# A minibinder along the helices of a Rubritalea sigma factor

An arginine stood out from one helix of the target, with a leucine side chain of the binder against it and an aspartate paired with its charge. The target was an RNA polymerase sigma-70 factor of the ECF subfamily from Rubritalea, possibly a single domain of it, and the binder had 76 residues and two helices.

Target sequence: MNQPQPTPEDSSTNPVPETFDQLLAQEQEFLRLLIRTIGVSPSDANDVLQEANIYLINNASQFELGTNFRAWASKVVRYRCLQYFRDQKRRPMINLSEQAIDLITEEVCEQYEETERQLRKLNHCIGKLPEEHAEMLKANYHDGMSLKDFAKIHKKSHMAVRKTMSRVRHALKECIEKL

Starting binder: MSSKAIEELEEMLDELFEEKKKVKREIIKKNNGKVRFTYNSDSISSDEKKIVSLLISFIRKNFKEAIKQSFIEDIL

Modelled complex:
Amino acid sequence: MNQPQPTPEDSSTNPVPETFDQLLAQEQEFLRLLIRTIGVSPSDANDVLQEANIYLINNASQFELGTNFRAWASKVVRYRCLQYFRDQKRRPMINLSEQAIDLITEEVCEQYEETERQLRKLNHCIGKLPEEHAEMLKANYHDGMSLKDFAKIHKKSHMAVRKTMSRVRHALKECIEKL
Amino acid sequence: MSSKAIEELEEMLDELFEEKKKVKREIIKKNNGKVRFTYNSDSISSDEKKIVSLLISFIRKNFKEAIKQSFIEDIL
């Protein structure tokens, strides 16, 4: 399978379907949490993740773009974790059965997908805001800047900025609820 | 690449990992030192259900907020 190369314009307005490398990069946090939750030790989790990454990359041609990448990657991680437990021979350990691993995987996936779905709605609704309002949100929530400091930097009254933020939060809530 | 919220969740998982060791030791002792969950089992034993229940409860309690914060940091 050939590797697609996205152009710079493709990321600006309506994202095109993501490449395999982009999908894998986006899932690293999820895959690591899954490995840890299944029961791989803290000291071994990075090694297991990298072994799973190598397998996923080497078998990228087996993944069909447009299908559920997270589900496919989770199956690979499941296999790597089972091998990890099988290789743990030095002391008696209680390792989770395949069914138990499947239950844990399903729960982690559900928490991740539900949360991501809500936050993708939020991101969509933020995209409808005037640029200055989105900038204020980012400064406050992402960068940790107080609304007082934001107001000072932008030469606005603190009260006006607080009123604007209140209206923005309300508009976002309404936008998300319609989706 | 991990956000601070996810790193804190992983630290909580480290603590849970130690609690799982205590539960595992109790199960091993109850079965005279001979316990092995088979990775090819179609059922979950009652002893294994204790570990699974602990994990499920932890996930439901802690994951949503940590994932939400991490996603916000990536978007905003």

Structures and outcomes alike were computed, so every statement about binding rests on a modelled interface rather than a measurement.

That arginine was target Arg36, met by the binder's first helix, while the second helix ran along the target from Ser97 to Asn123. Each candidate carried replacements in the binder and was compared with the reference, the best design up to that point. Because replacements came in groups, their individual effects could only be inferred.

## The second helix and its charged contacts

The first candidate combined p.Lys64Ile, p.Phe71Asp and p.Glu73Gln, and predicted affinity decreased. Isoleucine could not keep Lys64's salt bridge to target Glu114, and Gln73 lacked the earlier backbone hydrogen bond to target His142. Asp71 put a charge against the nonpolar target Leu119, plausibly a further cost.

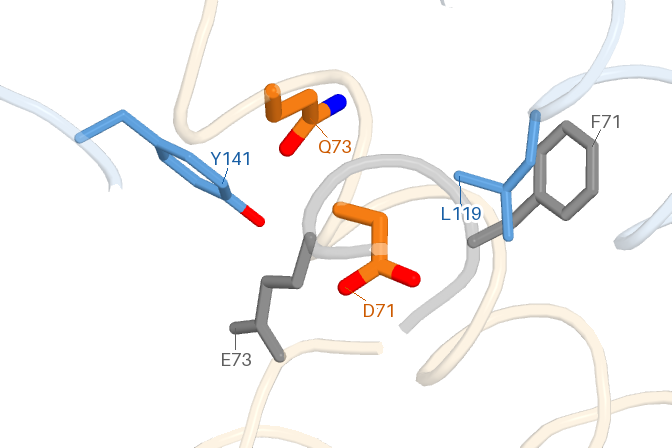
The replacements p.Phe71Asp and p.Glu73Gln near target Leu119 and Tyr141, with the old binder overlaid on the new pose, old side chains gray, new ones orange and target residues blue. These views use one predicted model apiece and draw its polar contacts as dashes; the text follows the consensus of the predictions, so the two can differ.

With p.Asp14Asn, p.Glu48Phe and p.Phe71Met, predicted affinity decreased sharply. No reliable pose emerged, leaving only the old contacts as clues. Asparagine lacked the charge that paired Asp14 with target Arg36, and phenylalanine could not supply Glu48's hydrogen bonds to target Ser97.

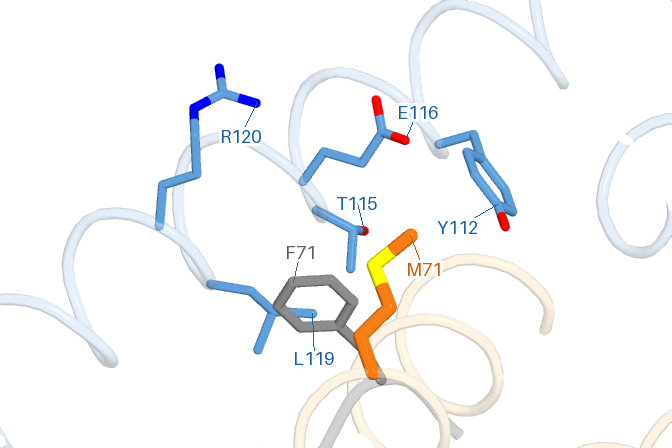
The replacement p.Phe71Met with target Tyr112, Glu116 and Leu119.

The pair p.Arg60Thr and p.Ile72Gln brought a large decrease in predicted affinity, with the binder's placement uncertain. Ile72 had only grazed target Leu119, whereas Arg60 had formed a salt bridge with target Glu107. Short, neutral threonine therefore seemed the likelier cause.

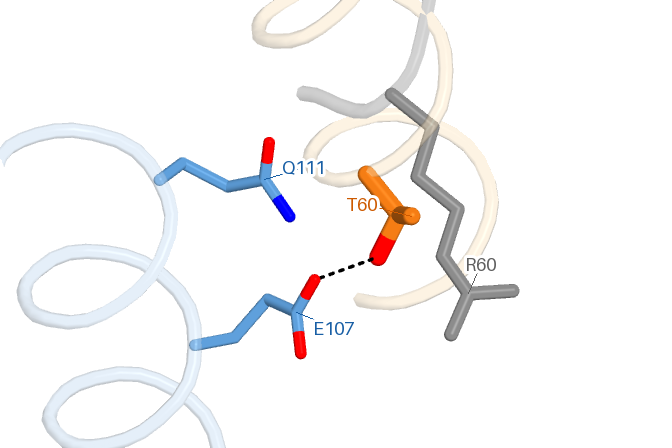
The replacement p.Arg60Thr with target Glu107 and Gln111.

Next came p.Leu13Asn, p.Val52Leu and p.Ile75Leu, for which predicted affinity decreased steeply. The original residues had rested against target Arg36, Ala100 and Asn123, respectively. Asparagine may have offered too little nonpolar surface to the arginine's stem, but the model was too uncertain to show this.

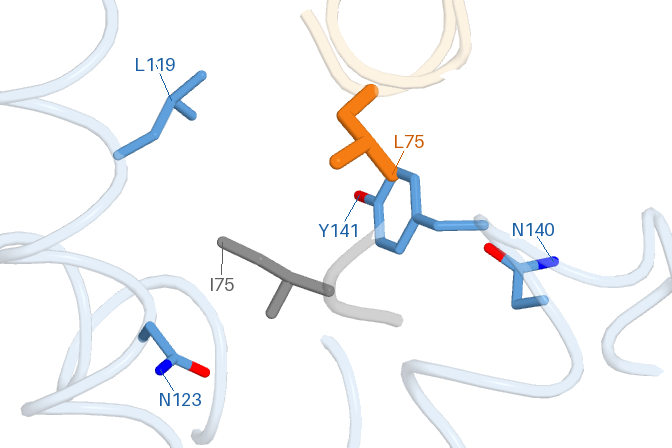
The replacement p.Ile75Leu, overlaid on the earlier pose, near target Leu119, Asn123 and Tyr141.

## The chain ends and the side facing the target's loops

A candidate bearing p.Met1Ser and p.Ile72Leu increased predicted affinity and became the reference. Position 1 made no consistent contact in either form, and Leu72 merely brushed target Leu122 and Tyr141 instead of Leu119. Binder Ile59 gained contact with target Gln111, but backbone hydrogen bonds to target Gln99 disappeared, so the contacts did not clearly explain the gain.

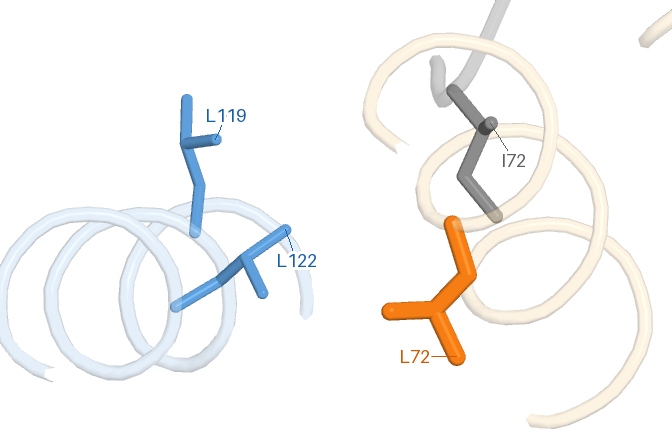
The replacement p.Ile72Leu with target Leu119 and Leu122.

Introducing p.Met12Ala and p.Phe17Trp left predicted affinity essentially unchanged, and the reference stayed. Position 12 lay off the interface. Where Phe17 had touched target Gly39, tryptophan also reached Ile38 and Leu96 and hydrogen-bonded to the backbone of Thr37. Binder Lys24 lost its hydrogen bond to target Ile94, perhaps cancelling the benefit.

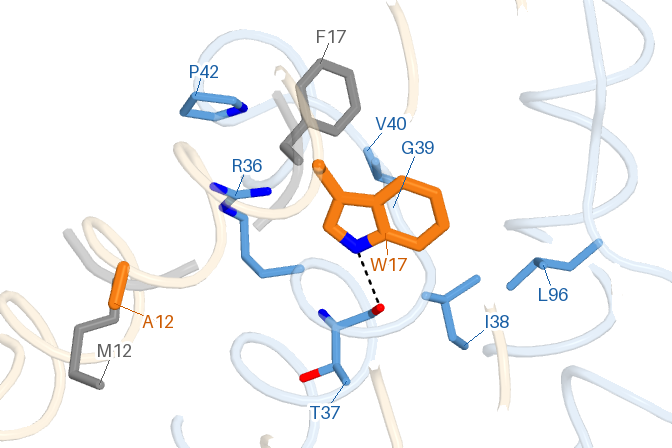
The replacements p.Phe17Trp and p.Met12Ala with target Thr37, Ile38, Gly39 and Leu96.

After p.Phe17Leu, p.Arg60Phe and p.Phe71Tyr, predicted affinity decreased greatly. The binder could not be placed dependably, so its new contacts with target Gly39 and Leu119 were unknown. Removing Arg60 again took away the charge that complemented target Glu107, a possible common cause.

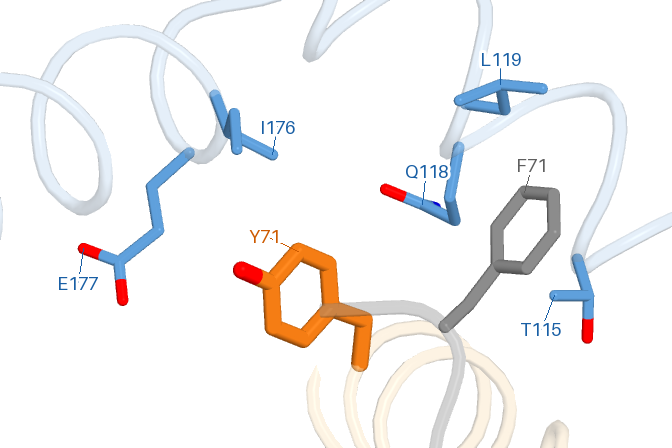
The replacement p.Phe71Tyr, overlaid on the earlier pose, near target Thr115, Gln118 and Leu119.

The replacements p.Lys20Leu, p.Tyr39Trp and p.Ser43Asp produced a large increase in predicted affinity, making this candidate the new reference. Leu20 lightly touched target Ile94, where lysine had grazed Ile38 and Gly39, and neither Trp39 nor Asp43 made a lasting contact. Elsewhere, binder Phe17 gained target Met93 and Ile94, and binder Lys21 gained Met93, although some other contacts with that loop went. The benefit may have been indirect, through a better fit of the loop against the first helix.

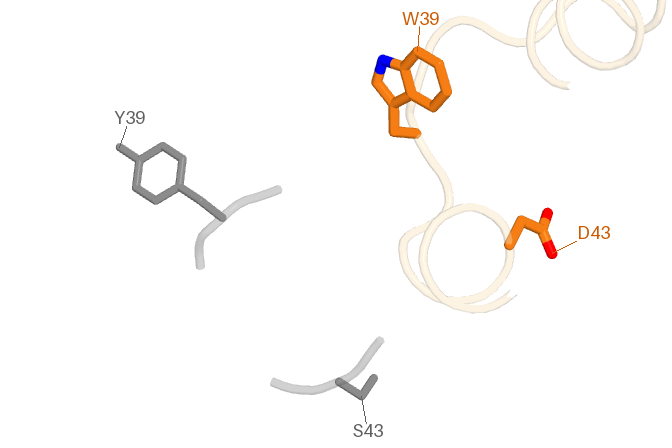
The replacements p.Tyr39Trp and p.Ser43Asp, with the old binder overlaid on the new pose and no target residue near enough to draw.

## The nonpolar faces of both helices

For p.Leu55Ile with p.Ser70Phe, predicted affinity decreased substantially. Position 55 still met target Ile104, but Phe70 could only lean against target Glu29, to which serine had hydrogen-bonded. Covering a carboxylate without a polar partner was probably costly, and binder Glu10 also lost its salt bridge to target Arg36.

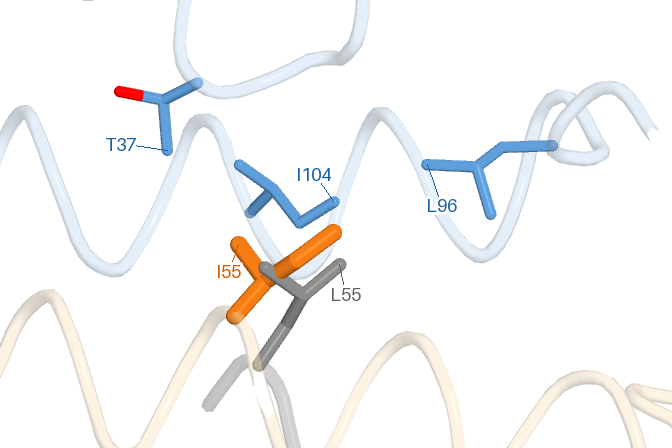
The replacement p.Leu55Ile with target Thr37, Leu96 and Ile104.

Combining p.Leu13Tyr with p.Phe71Leu led to a steep decrease in predicted affinity. Leu71 stayed against target Leu119, and Tyr13 kept leucine's contacts with target Arg36 and Thr37 while adding a hydrogen bond to Thr37. However, binder Asp14 lost its salt bridge to Arg36, suggesting that the ring disturbed its neighbours.

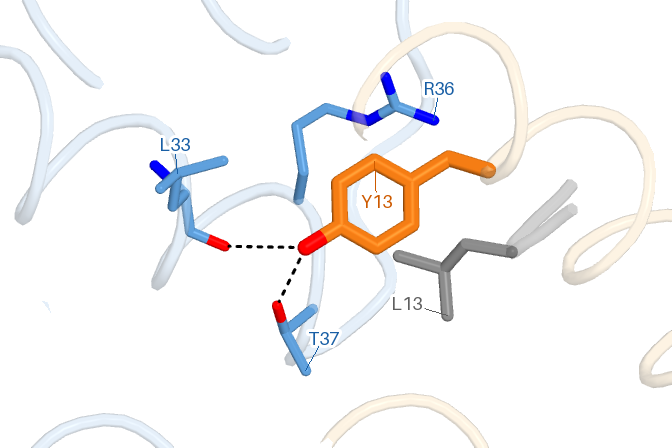
The replacement p.Leu13Tyr with target Leu33, Arg36 and Thr37.

Under p.Ser3Lys, p.Phe17Val and p.Phe63Trp, predicted affinity decreased heavily, and no trustworthy pose was found. Ser3 had been peripheral, but Phe63 had nestled among target Leu33, Thr37, Val108 and Gln111. Tryptophan may have overfilled that space, while valine was probably too short to span target Thr37 and Met93 as Phe17 had.

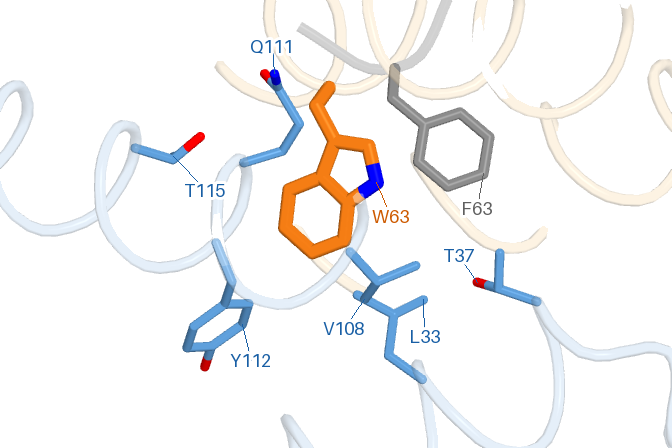
The replacement p.Phe63Trp with target Leu33, Thr37, Val108 and Gln111.

The candidate with p.Ile67Thr and p.Leu76Trp showed a large decrease in predicted affinity. Trp76 extended leucine's contacts with target Ile126 and Tyr141 to Leu137, Lys138 and His142. Thr67 hydrogen-bonded to target Thr115 but let go of Gln111, and the links from binder Lys64 and Glu73 to target Glu114 and His142 vanished. Extra surface at the tip apparently did not offset these losses.

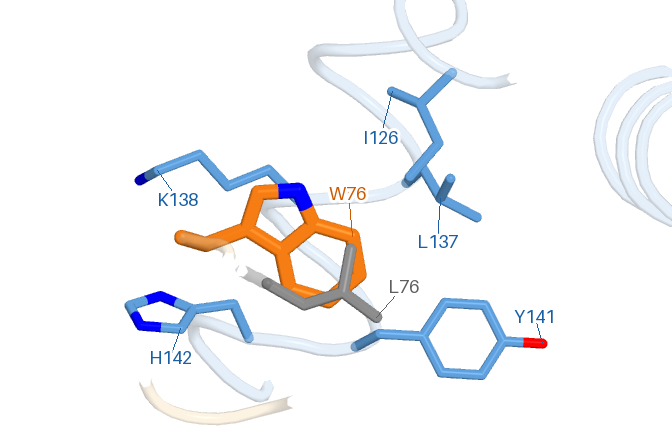
The replacement p.Leu76Trp with target Ile126, Leu137, Lys138, Tyr141 and His142.

Together, p.Phe17Trp, p.Ile56Lys and p.Ile67Leu decreased predicted affinity. Leu67 retained isoleucine's partners, and Lys56 lay against target Leu103 and Glu107 without forming a salt bridge. Trp17 again bonded to the backbone of target Thr37 but gave up Met93 and Ile94, contacts that this reference had and the earlier one lacked.

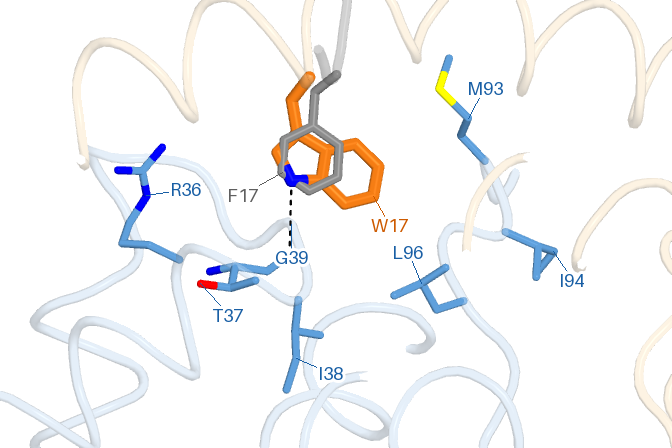
The replacement p.Phe17Trp with target Thr37, Gly39, Met93, Ile94 and Leu96.

## The surroundings of target Tyr112 and Arg36

With p.Phe71His and p.Leu72Glu, predicted affinity held about level, and the reference was retained. His71 kept contact with target Leu119, added Tyr112 and hydrogen-bonded to Glu29. Glu72 left target Leu119 and only skimmed Tyr141 and His142. Either the effects balanced or both positions were fairly tolerant.

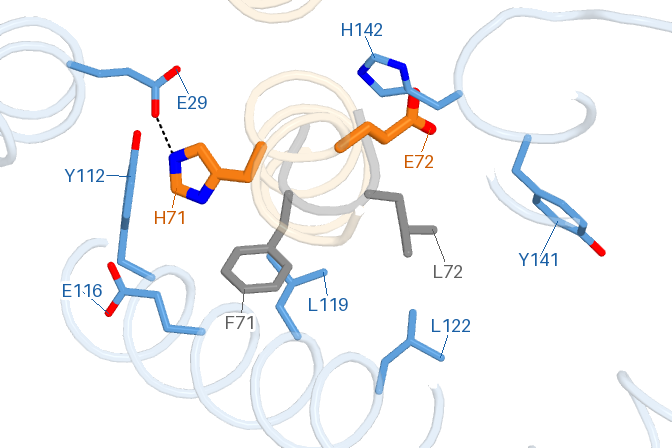
The replacements p.Phe71His and p.Leu72Glu with target Glu29, Tyr112, Leu119, Tyr141 and His142.

Pairing p.Glu10Trp with p.Ile67Gln decreased predicted affinity by a wide margin. Tryptophan lay across target Arg32, Leu33 and Arg36 but sacrificed glutamate's salt bridges to the arginines. Gln67 hydrogen-bonded to the backbone of target Tyr112 yet lost Gln111, much as threonine had, hinting that polar groups suited this position poorly.

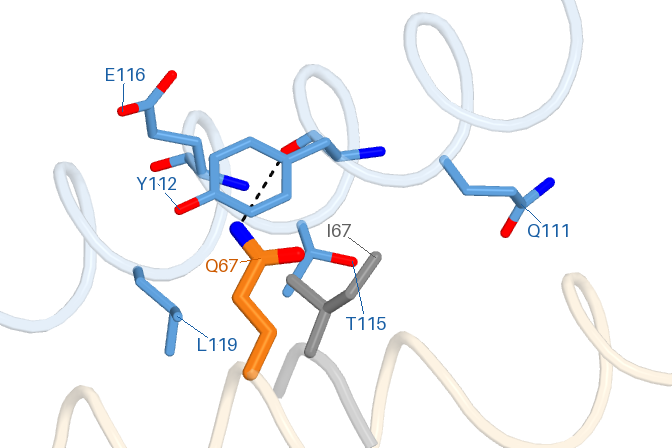
The replacement p.Ile67Gln with target Gln111, Tyr112 and Thr115.

When p.Phe17Trp accompanied p.Leu20Thr and p.Ile75Met, predicted affinity decreased. Met75 still touched target Asn123, but Trp17 kept only target Gly39, and Thr20 lost leucine's slight contact with target Ile94. Binder Lys21 also left target Met93, again implicating the fit against that loop.

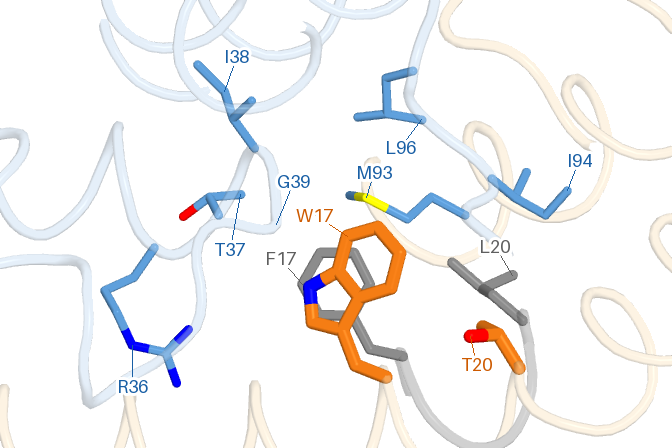
The replacements p.Phe17Trp and p.Leu20Thr with target Gly39, Met93 and Ile94.

The replacements p.Leu9Val and p.Phe17Leu gave a decrease in predicted affinity. Val9 no longer reached target Leu33, and Leu17 retained only target Met93. Both smaller side chains presumably left gaps, and the salt bridge from binder Glu10 to target Arg36 also broke.

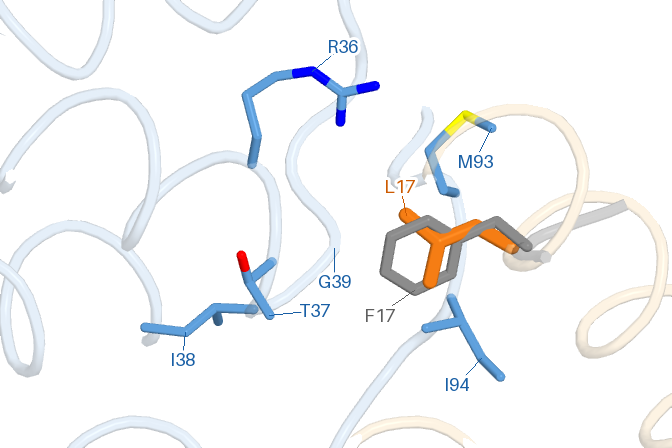
The replacement p.Phe17Leu with target Thr37, Gly39, Met93 and Ile94.

With p.Leu9Asn, p.Asp14Gln and p.Lys64Ala, predicted affinity decreased sharply. Asn9 scarcely reached target Leu33, while Gln14 and Ala64 gave up the salt bridges to target Arg36 and Glu114. The binder shifted, perhaps because both helices had lost anchors.

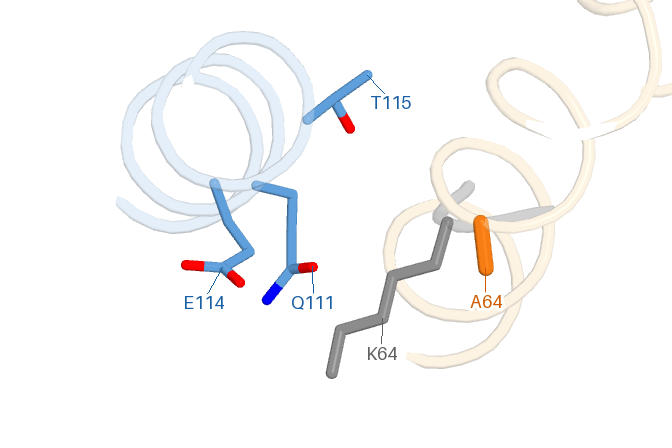
The replacement p.Lys64Ala with target Gln111, Glu114 and Thr115.

## The interface as a whole

The best design carried p.Met1Ser, p.Lys20Leu, p.Tyr39Trp, p.Ser43Asp and p.Ile72Leu. Its interface was confidently modelled, and its predicted affinity was far above that of the start.

Final binder: SSSKAIEELEEMLDELFEELKKVKREIIKKNNGKVRFTWNSDDISSDEKKIVSLLISFIRKNFKEAIKQSFLEDIL

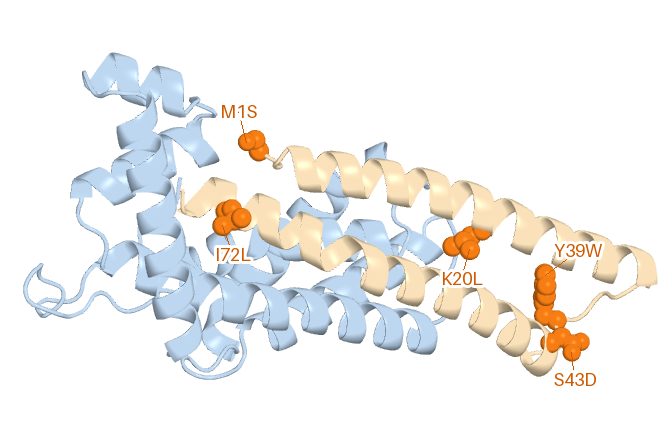
The whole final complex, with the target pale blue, the binder pale orange and side chains that differ from the start shown as orange spheres.

Although no replacement was tested alone, the predictions favored nonpolar side chains of closely matched size. These were binder Leu9 against target Leu33, Leu13 against target Arg36 and Thr37, Phe17 reaching target Met93 and Ile94, Phe63 beside target Val108, and Ile67 against target Tyr112 and Thr115.

Around them, the predictions favored complementary polar groups: acids at binder positions 10 and 14 for the target's arginines, Arg60 for target Glu107, Lys64 for target Glu114, Glu48 for target Ser97 and Ser70 for target Glu29. They disfavored designs that removed those partners, shrank positions 9 or 17, enlarged 13 or 63, or made 67 polar, even when a new hydrogen bond appeared.